Redesigning a minibinder for a bacterial transcriptional regulator

The surface this binder covered had two parts: an exposed strand near the target's N-terminus, and a neighboring patch of helices and loops where charged side chains surrounded a hydrophobic stretch. The target was a transcriptional regulator from the Terrabacteria group, possibly just one domain of it, and the binder was an 80-residue miniprotein.

Target sequence: MRMAQTRTRELGPAARPVAVAEDLDDASAPKASGRVELPRHIRWSGPPLTYDLSDRADRARVYEQVLREGTEDDVRFYVDADQLRELWDELVLPPAVRRAWADWLGRHRREM

Starting binder: PTFLLTKKQVDRILENQYDIGDFVPIRIEEDDDDDDDTLIEVDLYFYEGMTERAARRLFDAFDYFLNHPGVPSFRDVLLR

Backbone model:
Amino acid sequence: MRMAQTRTRELGPAARPVAVAEDLDDASAPKASGRVELPRHIRWSGPPLTYDLSDRADRARVYEQVLREGTEDDVRFYVDADQLRELWDELVLPPAVRRAWADWLGRHRREM
Amino acid sequence: PTFLLTKKQVDRILENQYDIGDFVPIRIEEDDDDDDDTLIEVDLYFYEGMTERAARRLFDAFDYFLNHPGVPSFRDVLLR
């Protein structure tokens, strides 16, 4: 006689490419600043929001969305490498995104 | 952490699986013969090295999402 089956479901990130801009440390590239509204392909749900990149919490929210949803060009425009290093421990990112960028950060350390 | 959730709450998780599962792996344990009144065990797996601040933010967003049925997505709660 078979016992009733227990069903286990696991939800987690699908395998997908992560857009890592290897040249992010290029200081000559122009960066977003001030108040920004993210493009719809990055912020595809919820109400439109304007973020103030001078505010630490707003910058973290922008980085979380851009690193998850953006192209390499979006990352080059929105994410400053030194600010990413400073914010890193506060960011909540999908595991695959976090692994890819932790690898980049380890390969591109800045001496203080 | 582990939550004991109603079937309605689990159904909402499944309807939002791309938003929630992208941020945190989730495990749901059900039996074939569970009735509608049985609470379902749901585990969230915070990734290694997550700071207390990040974990609290994820936990609070998940709890808010589950207890406010009018909220359309977990992503919007977390990224506020």

At the start, the binder's second strand paired with the target's backbone from R7 to L11, while its helices and a loop met the target around E64 to R68 and D89 to R98. Every structure and every shift in binding described here was computed, not measured.

Trial 1. Three changes went into the binder's second strand: E to D at position 29, E to L at 30 and D to P at 31. E30 had a backbone hydrogen bond to target R7, and its neighbors only grazed the target. Predicted affinity came back about flat, and the starting design stayed. D29 hydrogen-bonded to target T8 and L30 packed against R7, but the binder lost contacts with target L91 and P95, perhaps canceling any gain.

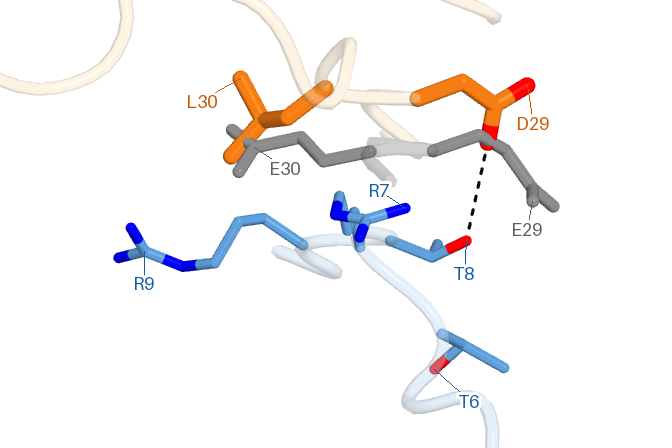
E to L at 30 and E to D at 29 beside target T6 to R9, with old side chains gray, new ones orange and target residues blue. In every panel, a dashed line is a polar contact in that particular model; the text goes by what most predictions agree on, which may be fewer bonds.

Trial 2. E to L at position 30, the residue paired with target R7, was tried alone. Modelled binding stayed about level, and the change was not kept. The backbone hydrogen bond survived, as suits a contact that needs no particular side chain.

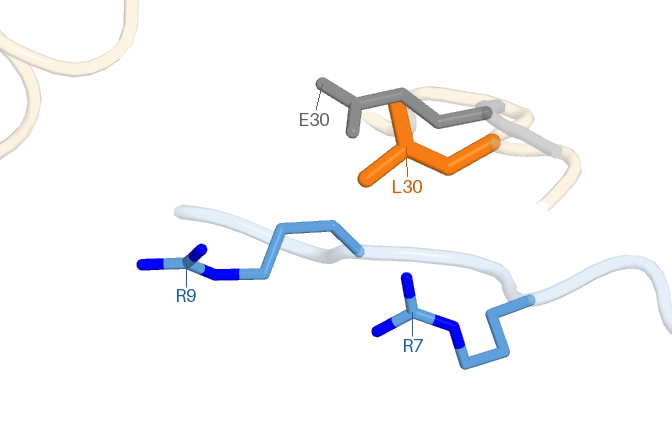
E to L at 30, with target R7 and R9.

Trial 3. This trial combined P to N at position 25, in the second strand, with L to N at 79, in the third helix. The proline had rested on target P95, and the leucine on E64 and Q65. Predicted binding strength grew, making this the best design so far. N25 made little contact, but N79 hydrogen-bonded to target Q65 and R68, and through its backbone to Y51. An amide plausibly suited that polar patch better than leucine, though neither change was tested alone.

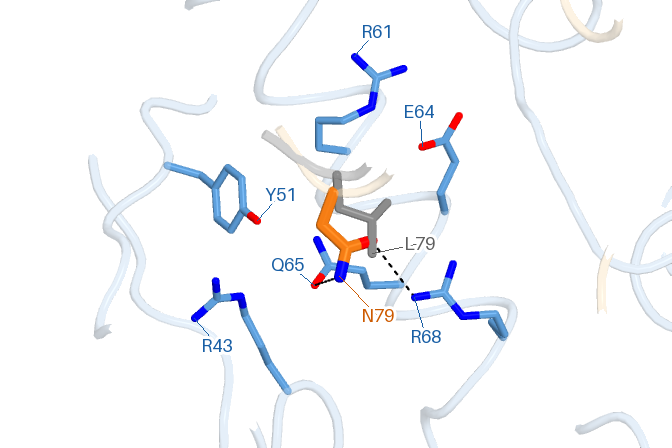
L to N at 79, among target Y51, E64, Q65 and R68.

Trial 4. G to E at position 49 altered a binder loop that had only brushed target R98. The computed verdict was strongly favorable, and this became the best design so far. E49 packed against target R99, formed a salt bridge with it and made a backbone hydrogen bond to R98. The likely reason was that an acid now reached a positive patch that glycine had left unused.

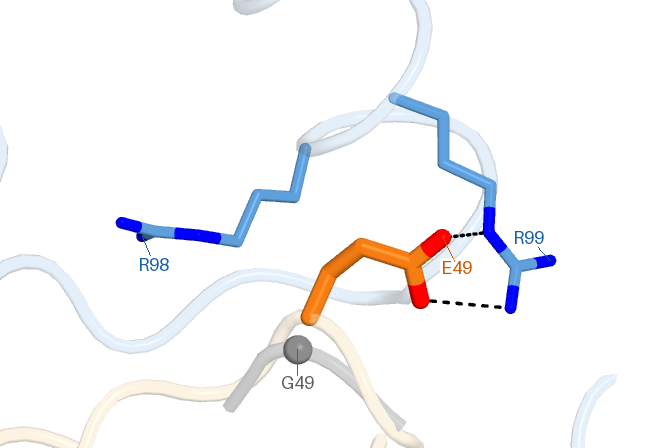
G to E at 49, with target R98 and R99.

Trial 5. The changes were I to T at position 13 and D to S at 22, both in the first helix, plus E to D at 29. D22 had a salt bridge to target R16 and packed on P94, while I13 and E29 lay lightly against the target strand. The bottom line was poorer predicted binding, so all were dropped. D29 hydrogen-bonded to target T8, but T13 had no stable contact and S22 lost the salt bridge. Either loss could have mattered.

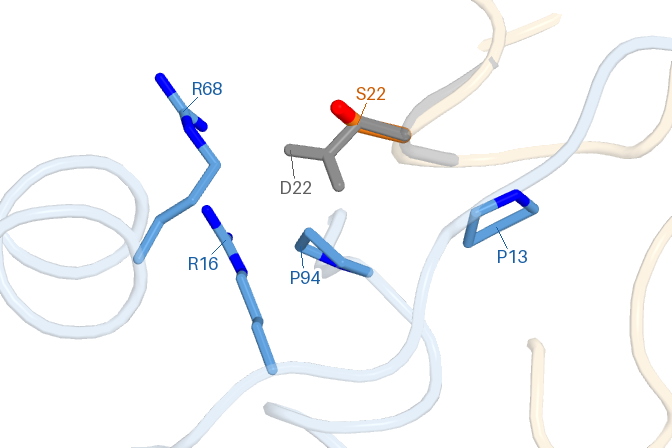
D to S at 22, near target P13, R16, R68 and P94.

Trial 6. E to L at position 30, opposite target R7, was tried on the updated binder. Set against the best design so far, it was about indistinguishable in modelled binding and was left out. Again the backbone bond held with either side chain.

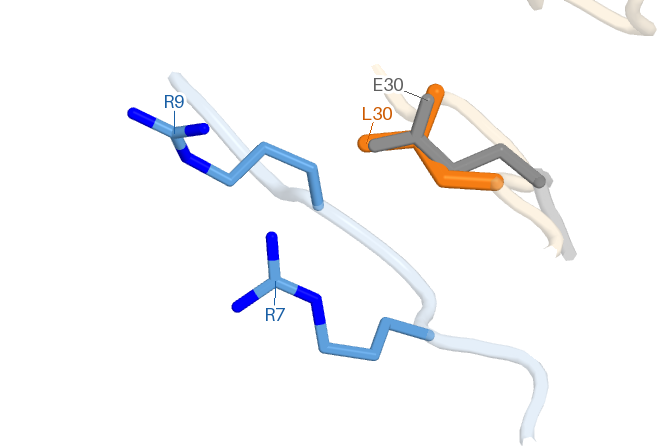
E to L at 30, beside target R7 and R9.

Trial 7. L to F at position 14 enlarged a first-helix residue that packed on target R9. Predicted affinity went sharply down, and leucine stayed. F14 touched both R9 and L11 of the target, but binder Q17 lost its hold on L11. The ring may have crowded the place where the helix met the target strand.

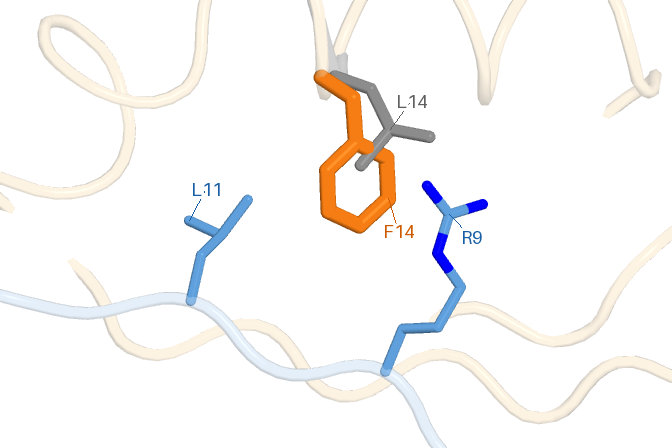
L to F at 14, with target R9 and L11.

Trial 8. E to D at position 29 was paired with E to L at 30, where the old residues had skimmed target T8 and paired with R7. Computed binding held roughly steady, and neither change was kept. D29 hydrogen-bonded to target T8, L30 packed on R7, and binder Q17 bonded to R9. These extra contacts apparently added little to an already paired strand.

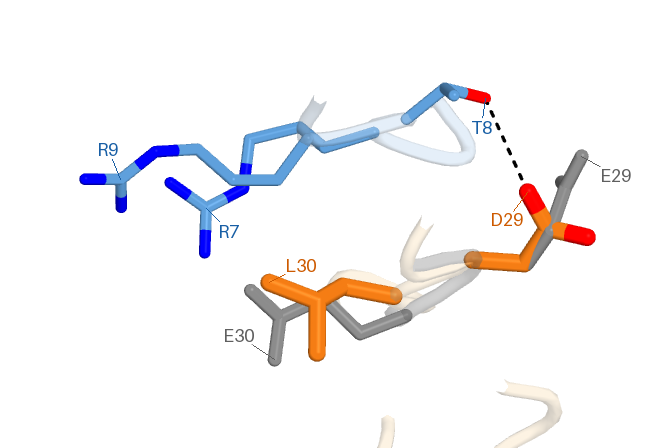
E to D at 29 and E to L at 30, along target R7, T8 and R9.

Trial 9. R to H at position 27, in the second strand, came with D to S at 76, in the third helix. R27 had packed on target T8, and D76 had hovered near R43, S45 and G46. Predicted binding strength shrank greatly, and the pair was discarded. H27 touched target T8 and E10, while S76 had no lasting contact. Removing charges near target E10 and R43 may have hurt, though the contacts did not explain so large a fall.

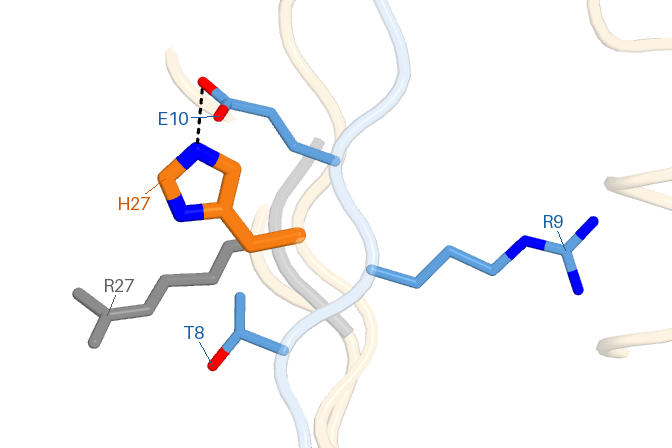
R to H at 27, with target T8, R9 and E10.

Trial 10. The changes were G to L at position 21, N to W at 25 and D to E at 32. The first two residues had lightly touched the target around G12 and P13, and loop residue D32 had a backbone bond to Q5. The prediction was strongly unfavorable, and none was kept. E32 retained its bond, and L21 and W25 packed along target L11 to P13, but binder Q17 lost L11. Added bulk may again have disturbed this corner.

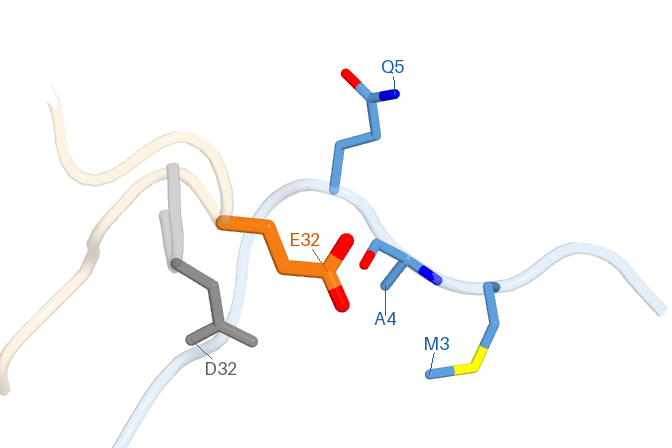
D to E at 32, with target M3, A4 and Q5.

Trial 11. This trial joined I to L at position 13, R to H at 27 and R to N at 57. I13 had grazed target L11 and R27 had packed on T8. R57, in the second helix, had lain against target R61 and V92 and formed a salt bridge with E64. The result was much poorer predicted binding, and the set was dropped. L13 lost contact, H27 again reached target E10, and N57 bonded only to the backbone of E90. The missing salt bridge was one plausible cost.

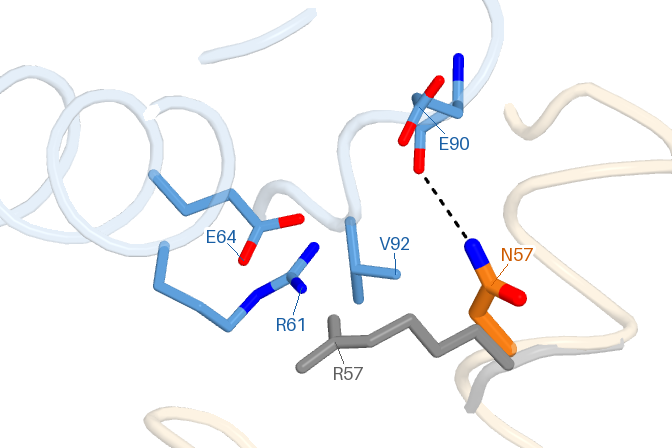
R to N at 57, with target R61, E64, E90 and V92.

Trial 12. A to L at position 54 enlarged a second-helix residue that sat against target V92. Modelled binding was far inferior to that of the best design so far, so alanine stayed. The variant could not be placed on the target reliably, leaving its contacts unknown. There may simply have been no room for leucine.

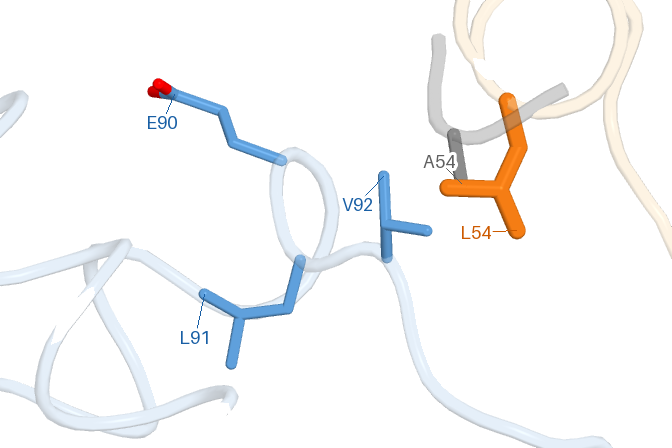
A to L at 54, beside target E90, L91 and V92.

Trial 13. The changes were I to A at position 26, I to F at 28 and Y to L at 47. The isoleucines had paired with the backbone of target L11 and R9. Y47, in a loop, had hydrogen-bonded to the backbone of target L93 and packed on P94, P95 and R98. Predicted affinity plunged, and all were rejected. A26 and F28 kept their backbone bonds, but L47 touched only target P13 and P95. Losing tyrosine's ring and hydroxyl probably contributed, though the strand changes could have too.

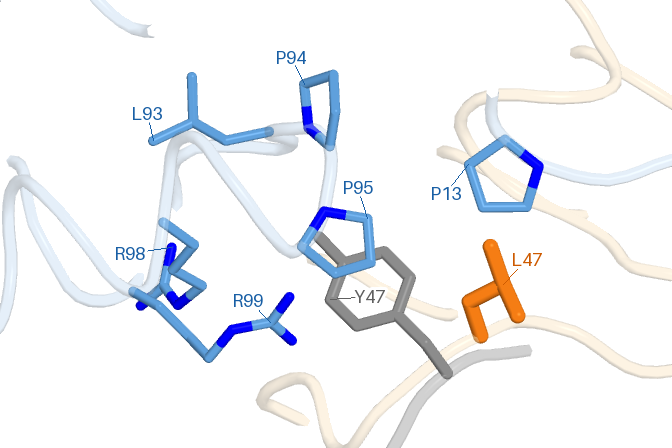
Y to L at 47, with target P13, L93 to P95, R98 and R99.

Trial 14. I to H at position 13 replaced a residue at the fringe of target L11. Computed binding dropped, and isoleucine stayed. H13 made no stable contact, like threonine and leucine before it. Isoleucine may have helped seat the first helix, but so faint a contact did not fully explain the result.

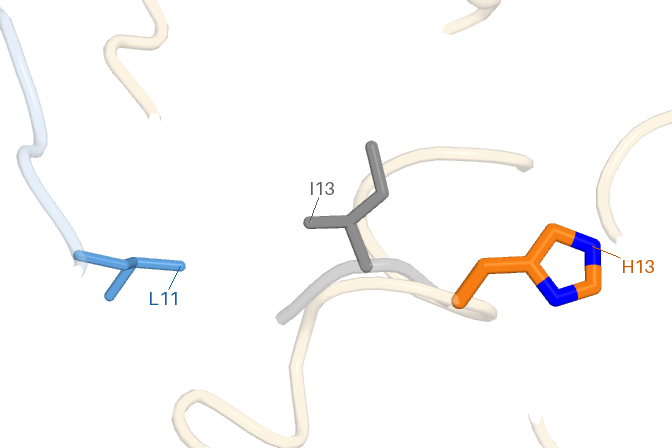
I to H at 13, near target L11.

Trial 15. Three neighbors changed: R to Y at position 27, I to R at 28 and E to Q at 29. Together they had run along target R7 to R9. Predicted binding strength fell steeply, and they were not kept. The binder shifted: Y27 packed on target R7, Q29 lost contact, and R28 formed a salt bridge with E10 while its backbone paired with T8 instead of R9. The strand appeared to have slipped out of register.

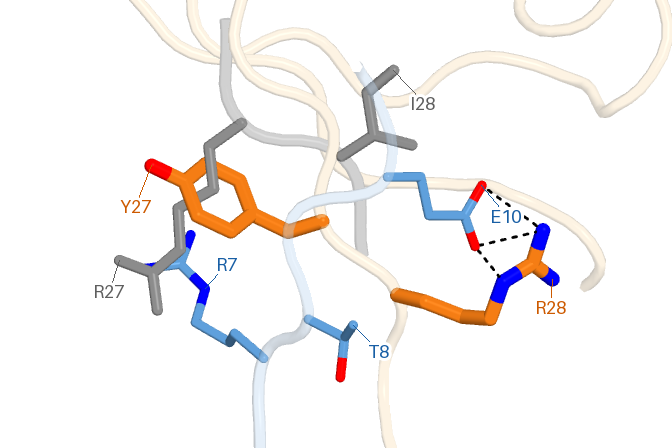
R to Y at 27 and I to R at 28, with target R7, T8 and E10 and the old binder overlaid on the new pose.

Trial 16. Two loop residues changed, V to F at position 24 and E to K at 49. V24 had skirted target L11 to P13, while E49 had engaged R98 and R99. The computed effect was heavily unfavorable, and both were dropped. F24 made little contact, K49 had no stable partner, and binder Y47 lost much of its grip. Repulsion between lysine and the target's arginines would fit trial 4, although F24 may have shared the blame.

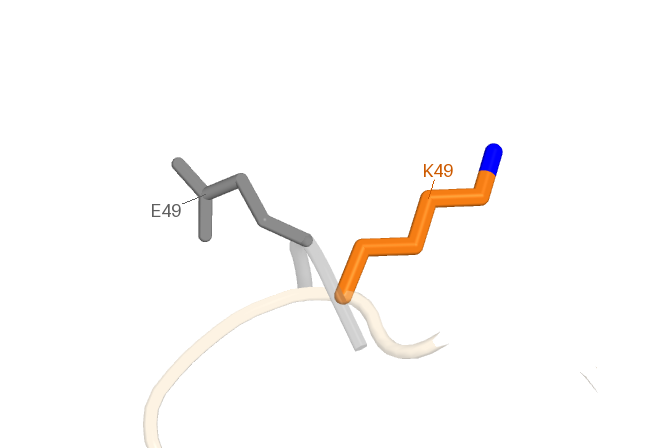
E to K at 49, with the old binder overlaid on the new pose and no target residue near enough to draw.

Trial 17. E to L at position 30 and D to P at 31, beside target Q5 to R7, came with R to L at 75. In the third helix, R75 had packed on target W44 and formed a salt bridge with E69, but sat close to positive R68. Predicted binding improved, giving a new best design so far. The strand contacts were much the same, and L75 only brushed target R68. Since the strand changes had been neutral in earlier trials, relief of charge repulsion was a reasonable guess, but position 75 was never tested alone.

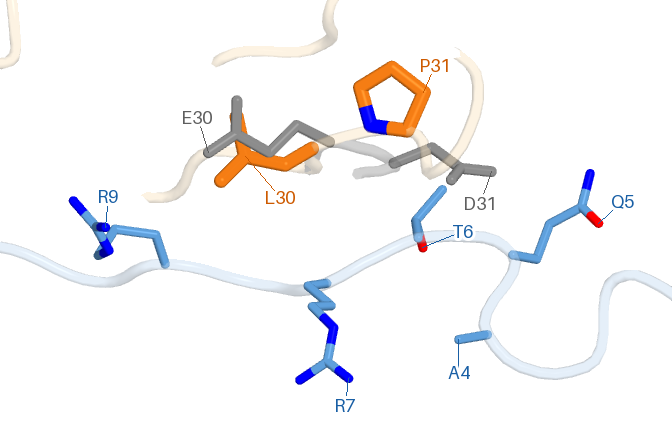
E to L at 30 and D to P at 31, with target A4 to R7 and R9.

Trial 18. L to D at position 75 was combined with D to S at 76. The old residues had lightly touched target R68 and the loop around R43, respectively. Against the best design so far, modelled binding was far weaker, and the pair was discarded. D75 packed on target W44 and formed a salt bridge with R68, but binder N79 lost its bond to that arginine. D75 may have competed for it, or S76, marginal in its contacts and also present in trial 9, may have been the problem.

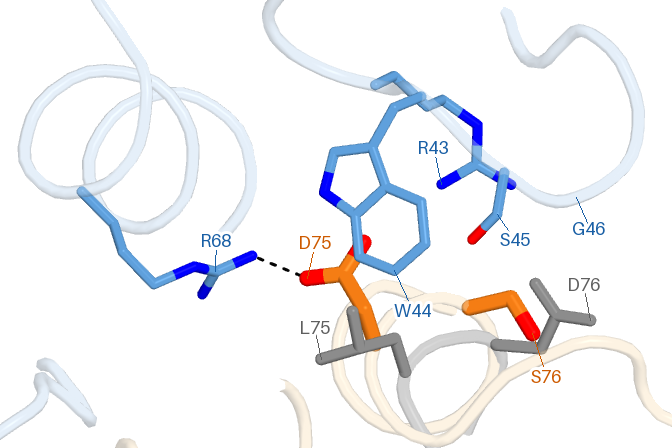
L to D at 75 and D to S at 76, with target R43 to G46 and R68.

Trial 19. D to G at position 22 came with N to H at 25. D22 had held target R16 and P94, while N25 had skimmed L11 to P13. Predicted affinity went far down, and neither was kept. H25 hydrogen-bonded to target E10, but G22 lost the salt bridge. That loss echoed trial 5, and glycine may also have loosened the helix.

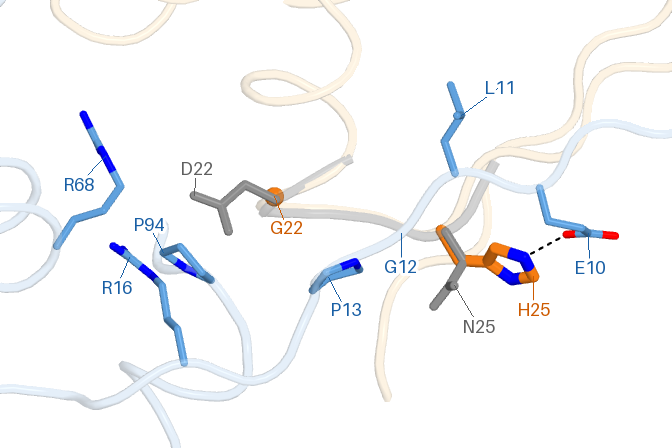
D to G at 22 and N to H at 25, with target E10 to P13, R16, R68 and P94.

The overall best was the design from trial 17, carrying N25, L30, P31, E49, L75 and N79. It was predicted to bind far better than the start, with a confidently modelled interface.

Final binder: PTFLLTKKQVDRILENQYDIGDFVNIRIELPDDDDDDTLIEVDLYFYEEMTERAARRLFDAFDYFLNHPGVPSFLDVLNR

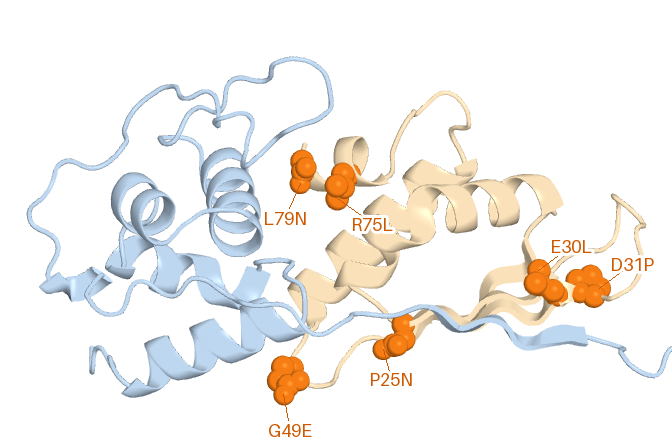
The final complex, with the target pale blue, the binder pale orange and side chains that differ from the start as orange spheres.

The predictions favored a binder whose positions 26, 28, 30 and 32 paired in register with the backbone of target L11, R9, R7 and Q5. The side chain at 30 mattered little. The clearest single gain was glutamate at 49, facing target R98 and R99. Single changes also supported alanine at 54 against target V92, and leucine at 14 and isoleucine at 13 beside the target strand.

Less certainly, because the changes came in groups, the predictions favored tyrosine at 47 over target L93 to P95, aspartate at 22 for R16, arginine at 57 for E64, and asparagine at 79 for Q65 and R68. They also leaned toward leucine at 75, with R27 and D76 retained. They argued against extra bulk at 14 or 54, a positive charge at 49, and new contacts gained at the cost of the strand's register or the bonds already in place.